Student: The site on this HMA domain-containing protein from an unclassified Imperialibacter mixes acidic side chains with greasy ones, across strands, helices and loops. How does a nanobody satisfy both?

Target: MNSTVTNEVLVFKTNIRYKKDVSKIMPLLESDNRVMEWNVDQMDVDNVLRIASGGLHPTEVITMIQTAGYFCEELPD

Starting nanobody: QVQLVESGGGLVQPGGSLRLSCVDSRSISRFSVANWYRQAPGKERELVAALGRDGSTNYADSVKGRFTISRDNAKNTVYLQMRDLKPEDTAVYYCNLESLFNPDGSPWGQGTQVTVSS

The two are predicted to dock like this:
């Protein structure tokens, strides 16, 4: 039996490029219980950050990432 | 794309131990679901161990008490600790991650061979 959970997927262009960068943003994402899953595609030229969430607004993510010292812009996709 | 690489297999005597590793090229949240499967020659691939989003574990009856699945988020690695290995554990072992970004699961990797013989 397959169960489908509807989540919003938020996608951002960032400059989170190196392991040290991921280490800085990881605790912020892990501490927010609205964040179900996330990943950073460090091989992509835009260092795409993807977040699957329930009830998390893109502006909240942008603020979180910028406060950690990184560029973050929502991608229209 | 998700690309998983299994390692840590080898030749071991009965009663021995091995720890398998599965590495993803991206960071994984603590809510990812991780699975280990195995396939012996001439047999179908079978689920061996699963680590759920809530930290719950599930094991095939044949490995309960001997195998432990775990995750190290800092290393972006999933492990299968195998103890008290038996000849019937001989198989290629595969990891698979279930993700909200990839609900059909990750593509199968090449796996890592575990051979238990005296």
């Amino acid at each position: 039996m397959n169960s489908t959970v509807t989540n919003e997927v938020l996608v951002f262009k960032t400059n989170i490029r190196y392991k040290k960068d991921v280490s800085k943003i990881m605790p912020l994402l892990e501490s927010d219980n609205r964040v179900m899953e996330w990943n950073v595609d460090q091989m992509d030229v835009d260092n795409v950050l993807r977040i699957a969430s329930g009830g998390l607004h893109p502006t909240e993510v942008i603020t979180m990432i910028q406060t950690a010292g990184y560029f973050c812009e929502e991608l229209p996709d | 794309q998700v690309q998983l690489v299994e390692s840590g297999g080898g030749l071991v005597q009965p009663g021995g131990s091995l720890r398998l590793s599965c590495v993803d090229s991206r960071s994984i949240s603590r809510f990812s679901v991780a699975n280990w499967y195995r396939q012996a020659p001439g047999k179908e691939r079978e689920l061996v161990a699963a680590l759920g989003r809530d930290g719950s574990t599930n094991y095939a009856d044949s490995v309960k008490g001997r195998f432990t699945i775990s995750r190290d988020n800092a290393k972006n690695t999933v492990y299968l600790q195998m103890r008290d290995l038996k000849p019937e554990d001989t198989a290629v072992y595969y990891c698979n991650l279930e993700s909200l970004f990839n609900p059909d699961g990750s593509p199968w990797g090449q796996g890592t061979q575990v051979t238990v013989s005296s």

Tutor: Every structure and change in binding here is computed, not measured. Numbering runs sequentially along each chain, without an antibody scheme. Initially, binder R26, R30 and R53 form salt bridges with target D41, E30 and E37, respectively, while L100 and F101 in CDR3 lie against the target's strands.

Student: Suppose R30G and S32F were present in CDR1. Would the nanobody become a poorer binder?

Tutor: No, a better one, by prediction. Position 30 trades its salt bridge with target E30 for a backbone-to-backbone hydrogen bond with target W38. Binder S27 and S29 now hydrogen-bond to target N39, and binder I28 meets W38. Position 32 only grazes target E37, before and after. Glycine may let the loop settle against the strand, though neither replacement is isolated. This becomes the running best.

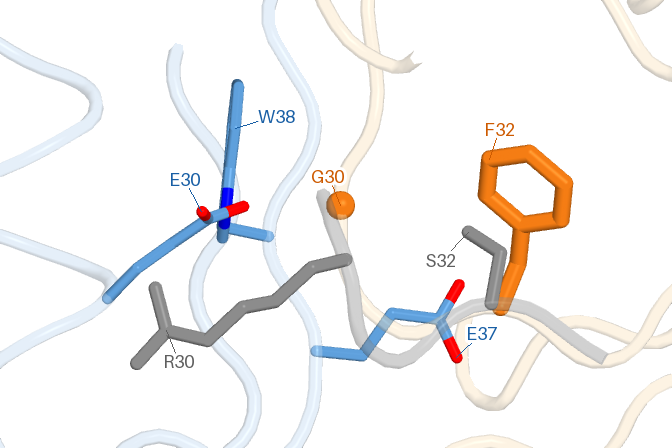
R30G and S32F near target E30, E37 and W38, with the old binder overlaid on the new pose; old side chains are gray, new ones orange and target residues blue. Each close-up shows one of several predicted models, with close polar atoms joined by dashes; the text follows the consensus of the predictions, so the two can differ.

Student: Claim: adding S27N, I28D and G30L makes a better binder than the running best. Agree or disagree?

Tutor: Disagree; it is predicted to bind far worse, with no reliable pose. Aspartate puts a charge where I28 nestles against target V22 and W38, and leucine may crowd the backbone pairing at position 30. Both explanations are inferences.

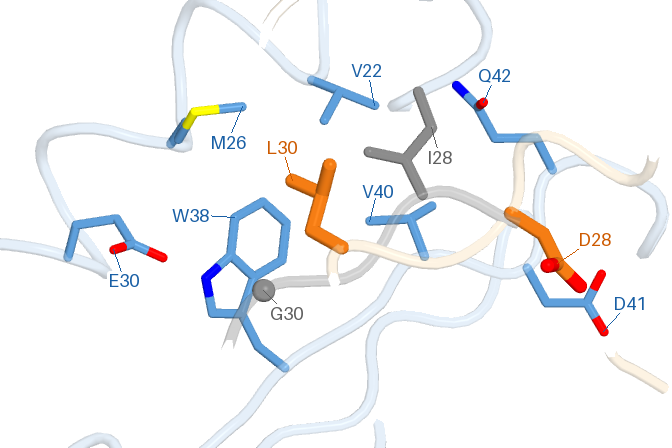
I28D and G30L beside target V22, E30, W38 and V40.

Student: Say we engineered R26H, S29D and F31Y into CDR1. Gain, loss, or no real change?

Tutor: A predicted loss. Histidine gives up the salt bridge to target D41 and the backbone bond to target Q42. Both serine bonds to target N39 disappear, and tyrosine leaves the target patch of E30, V35 and M36 that F31 covers. The blame cannot be divided.

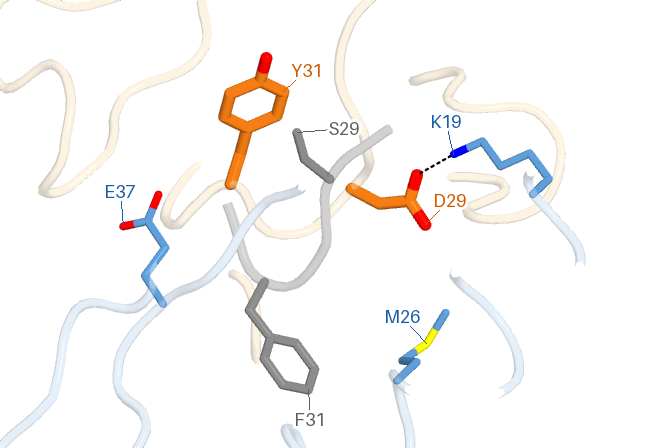
F31Y and S29D with target K19, M26 and E37, the old binder overlaid on the new pose.

Student: Suppose F31L and, in CDR3, L100V were present. Would it become a poorer binder?

Tutor: No, it is modelled as about as good as before. L31 covers much the same patch, and V100 keeps the backbone bond to target E37 and contact with target A52. Smaller hydrophobic groups seem tolerated, but the running best stands.

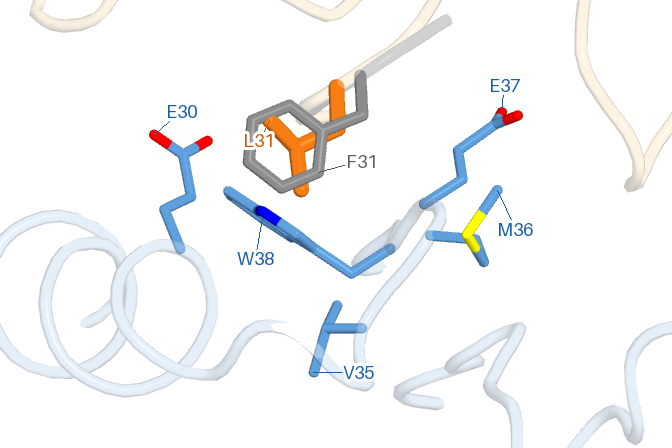
F31L against target E30, V35, M36, E37 and W38.

Student: Claim: R26N with I28T beats the running best. Agree or disagree?

Tutor: Agree, it is predicted to bind better, and both carry forward. N26 forfeits the salt bridge to target D41 but pairs its backbone with target M43 as well as Q42. T28 still touches target V22 and W38, keeps its backbone bond to V40, and adds hydrogen bonding to Q42. Threonine's methyl and hydroxyl plausibly suit this partly greasy, partly polar spot.

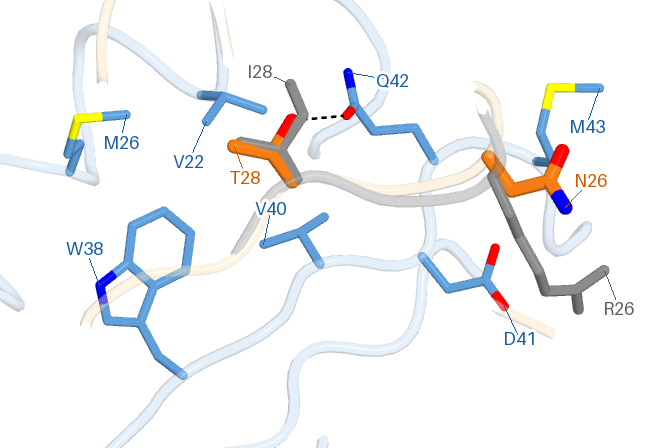
I28T and R26N among target V22, W38, D41, Q42 and M43.

Student: Say we introduced N26G and S27Y. Gain, loss, or no real change?

Tutor: Loss, the prediction says. G26 loses target M43. Y27 hydrogen-bonds to target D41 instead of N39, while binder S29 loses its bond to N39 and binder T28 its backbone bond to target Q42. The new contact apparently cannot repay the disrupted network.

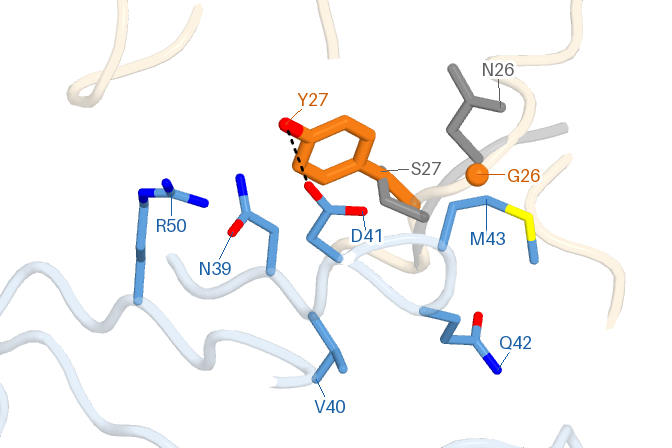
S27Y and N26G near target N39, D41, Q42 and M43.

Student: Suppose S27N alone were present. Would that be a poorer binder?

Tutor: Yes, a poorer one is expected. Asparagine loses serine's bond to target N39 and merely brushes target K19. Binder N26 and T28 also lose backbone bonds to target M43 and Q42. Being polar is not enough; serine's short reach probably helps position the loop.

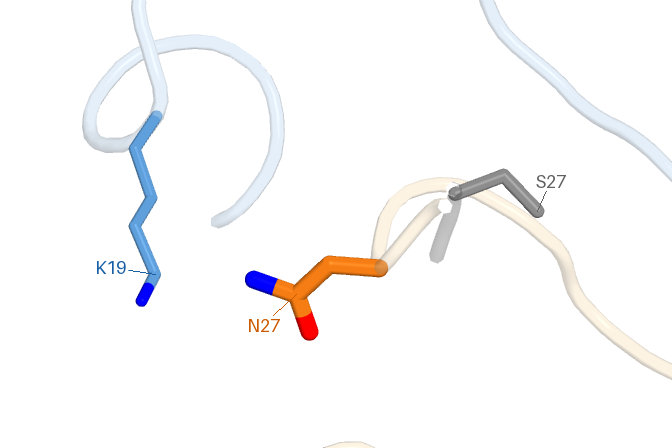
S27N near target K19, with the old binder overlaid on the new pose.

Student: Claim: S27R, S29D and L100F together improve on the running best. Agree or disagree?

Tutor: Disagree; predicted binding is far worse, and no trustworthy pose emerges. Both serines that bond to target N39 become charged, while the leucine against target M36, E37 and A52 grows. This design cannot separate those effects.

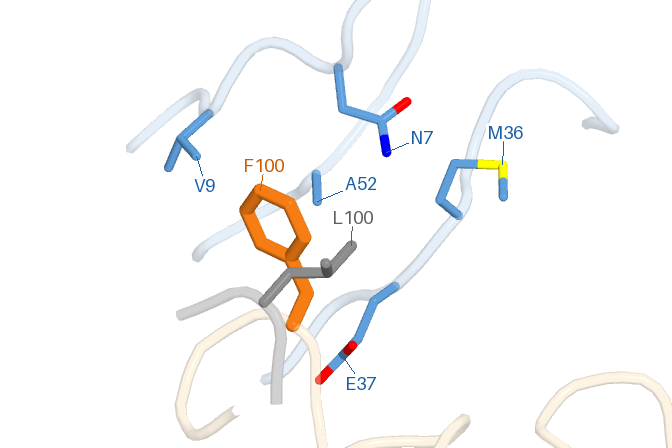
L100F beside target N7, V9, M36, E37 and A52.

Student: Say we put S99G and F101L into CDR3. Gain, loss, or no real change?

Tutor: A computed gain, giving a new running best. G99 loses serine's hydrogen bond to target E37, but L101 makes one through its backbone and retains most of phenylalanine's contacts, including target V9, W38 and R50. Binder R53 swaps its E37 salt bridge for a bond to the target M36 backbone. The smaller pair may let CDR3 sit more comfortably.

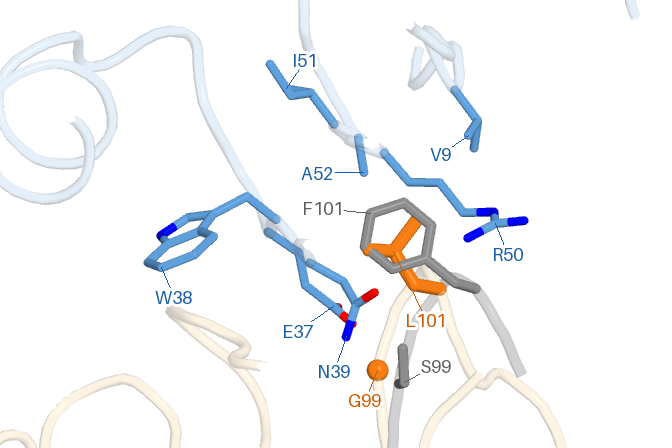
F101L and S99G by target V9, E37, W38 and R50.

Student: Suppose S29V, V33E and L100I were present. Would binding be poorer?

Tutor: Yes, far poorer in the prediction, without a dependable pose. Valine lacks the hydroxyl that S29 offers target N39. Position 33 has no stable target contact to lose, but gains a negative charge, and isoleucine reshapes the side chain against target M36. Any could contribute.

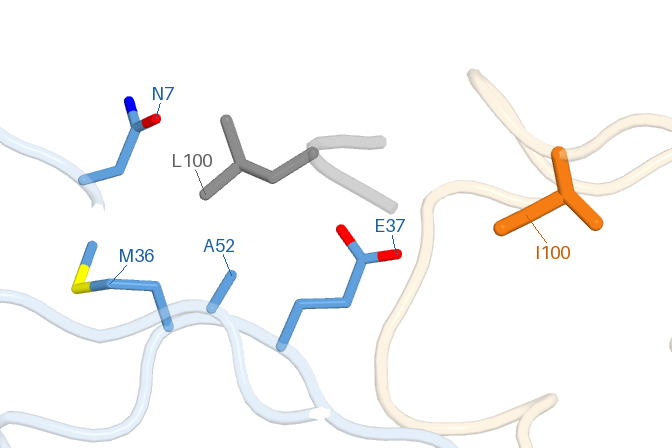
L100I with target N7, M36, E37 and A52, the variant overlaid on the earlier pose.

Student: Claim: S29K, F31S and L100Y make a better binder. Agree or disagree?

Tutor: Disagree; it is expected to bind far worse, and its pose is uncertain. Lysine is much longer than the serine bonding to target N39, S31 offers little cover for target V35 and M36, and tyrosine brings a hydroxyl toward target A52. No single cause is established.

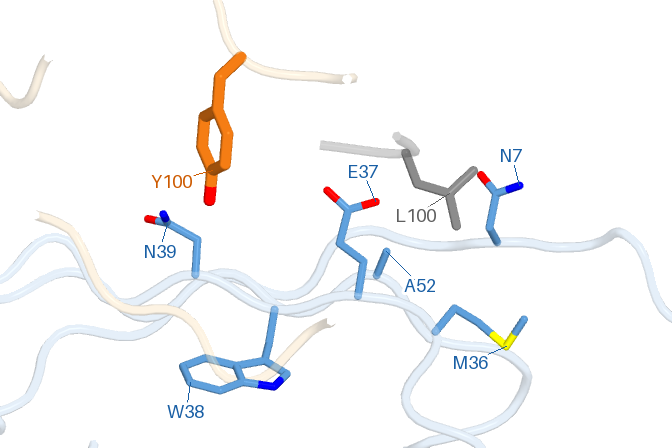
L100Y near target M36, E37 and A52, the variant overlaid on the earlier pose.

Student: Say we engineered in S27T and F31W. Gain, loss, or no real change?

Tutor: A large predicted loss. T27 rests against target V40 and D41, and neither it nor binder S29 bonds to target N39. W31 keeps target E30 and M36 but loses V35 and E37. Extra bulk at either position may displace CDR1.

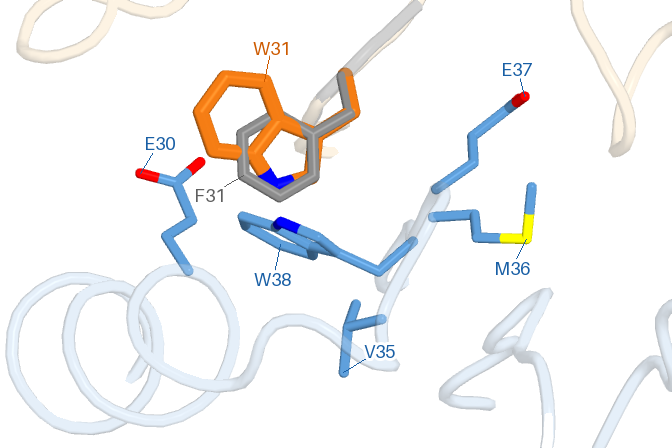
F31W against target E30, V35, M36 and E37.

Student: Suppose L100F were present by itself. Would it be a poorer binder?

Tutor: No, a better one is predicted, so it stays. Phenylalanine retains leucine's contacts with target N7, M36 and A52 and its backbone bond to E37, and now also lies against E37. The ring probably covers this surface more fully. Its earlier failure may reflect the accompanying serine replacements, although the surrounding design has changed too.

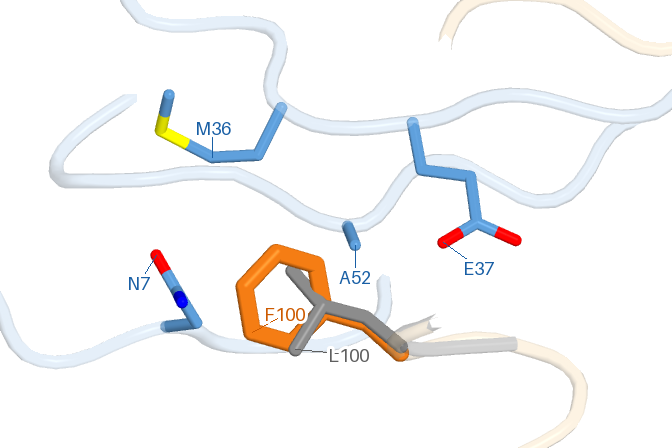
L100F against target N7, M36, E37 and A52.

Student: Claim: T28S with L101F outdoes the running best. Agree or disagree?

Tutor: Disagree; it binds worse in the model. S28 preserves threonine's contacts. F101 adds contact with target I51 and A52, yet loses leucine's backbone bonds to target E37 and R50. Those bonds may matter more, though the missing methyl at 28 could also cost something.

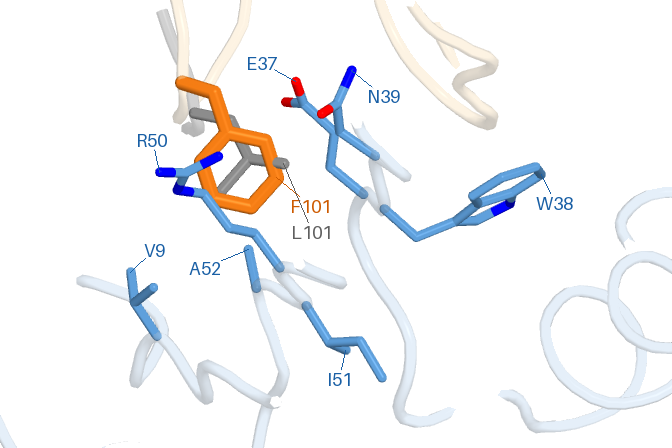
L101F among target V9, E37, R50, I51 and A52.

Student: Say we made F31R, F32T and V33I in CDR1. Gain, loss, or no real change?

Tutor: Gain, as predicted, and all three are kept. Like phenylalanine, R31 lies against target E30 and M36, but it adds a salt bridge to E30 and hydrogen bonds to the backbone of target E30, D32 and V35. Binder T32 now rests on target E37, while position 33 still lacks a lasting contact. Arginine's greasy stem and charged tip seem well matched, though its contribution is not isolated.

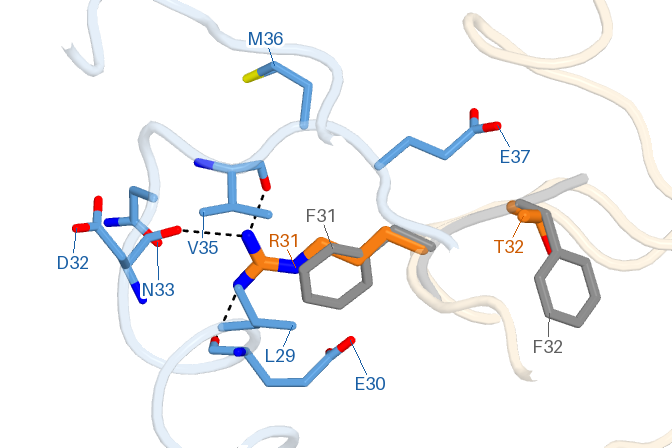
F31R and F32T near target E30, D32, V35, M36 and E37.

Student: Suppose S29Q and, in CDR3, N102K were present. Would it become a poorer binder?

Tutor: Yes, much poorer, by prediction. K102 forms a salt bridge with target E37, which asparagine hardly reaches. But Q29 loses serine's bond to target N39, binder T28 its backbone bond to target Q42, and binder F100 its packing against E37. An added charge pair apparently cannot compensate.

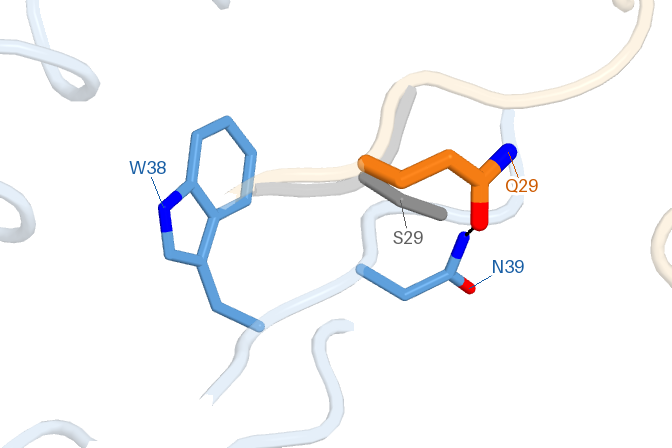
S29Q beside target W38 and N39.

Student: Which design comes out best overall?

Tutor: The one carrying R26N, I28T, R30G, F31R, S32T, V33I, S99G, L100F and F101L. It is predicted to bind far better than the start, with a confidently modelled interface.

Final nanobody: QVQLVESGGGLVQPGGSLRLSCVDSNSTSGRTIANWYRQAPGKERELVAALGRDGSTNYADSVKGRFTISRDNAKNTVYLQMRDLKPEDTAVYYCNLEGFLNPDGSPWGQGTQVTVSS

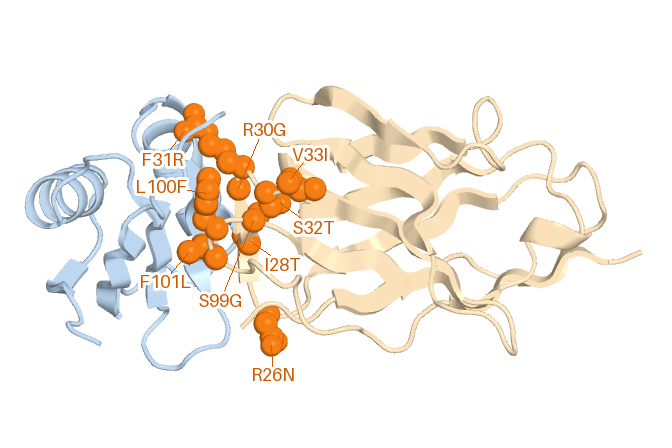
The final complex, with the target pale blue, the binder pale orange and side chains that differ from the start as orange spheres.

Student: So what does this target want?

Tutor: The predictions favor a CDR1 whose backbone pairs with target W38, V40, Q42 and M43, using binder G30, T28 and N26. They favor serines at binder 27 and 29 to hydrogen-bond with target N39. At binder 31, hydrophobic phenylalanine or leucine serves, while the best design uses arginine to engage both target E30 and M36.

In CDR3, they favor an aromatic F100 over target M36 and A52 and a smaller L101 by target V9 and W38, both bonding through their backbones to target E37, which also pairs with binder R53.

Avoid enlarging either serine: every design doing so fares worse, although only S27N is isolated. Be wary of charge at binder 28, bulk at 30, and salt bridges gained at the expense of the hydrogen-bond network.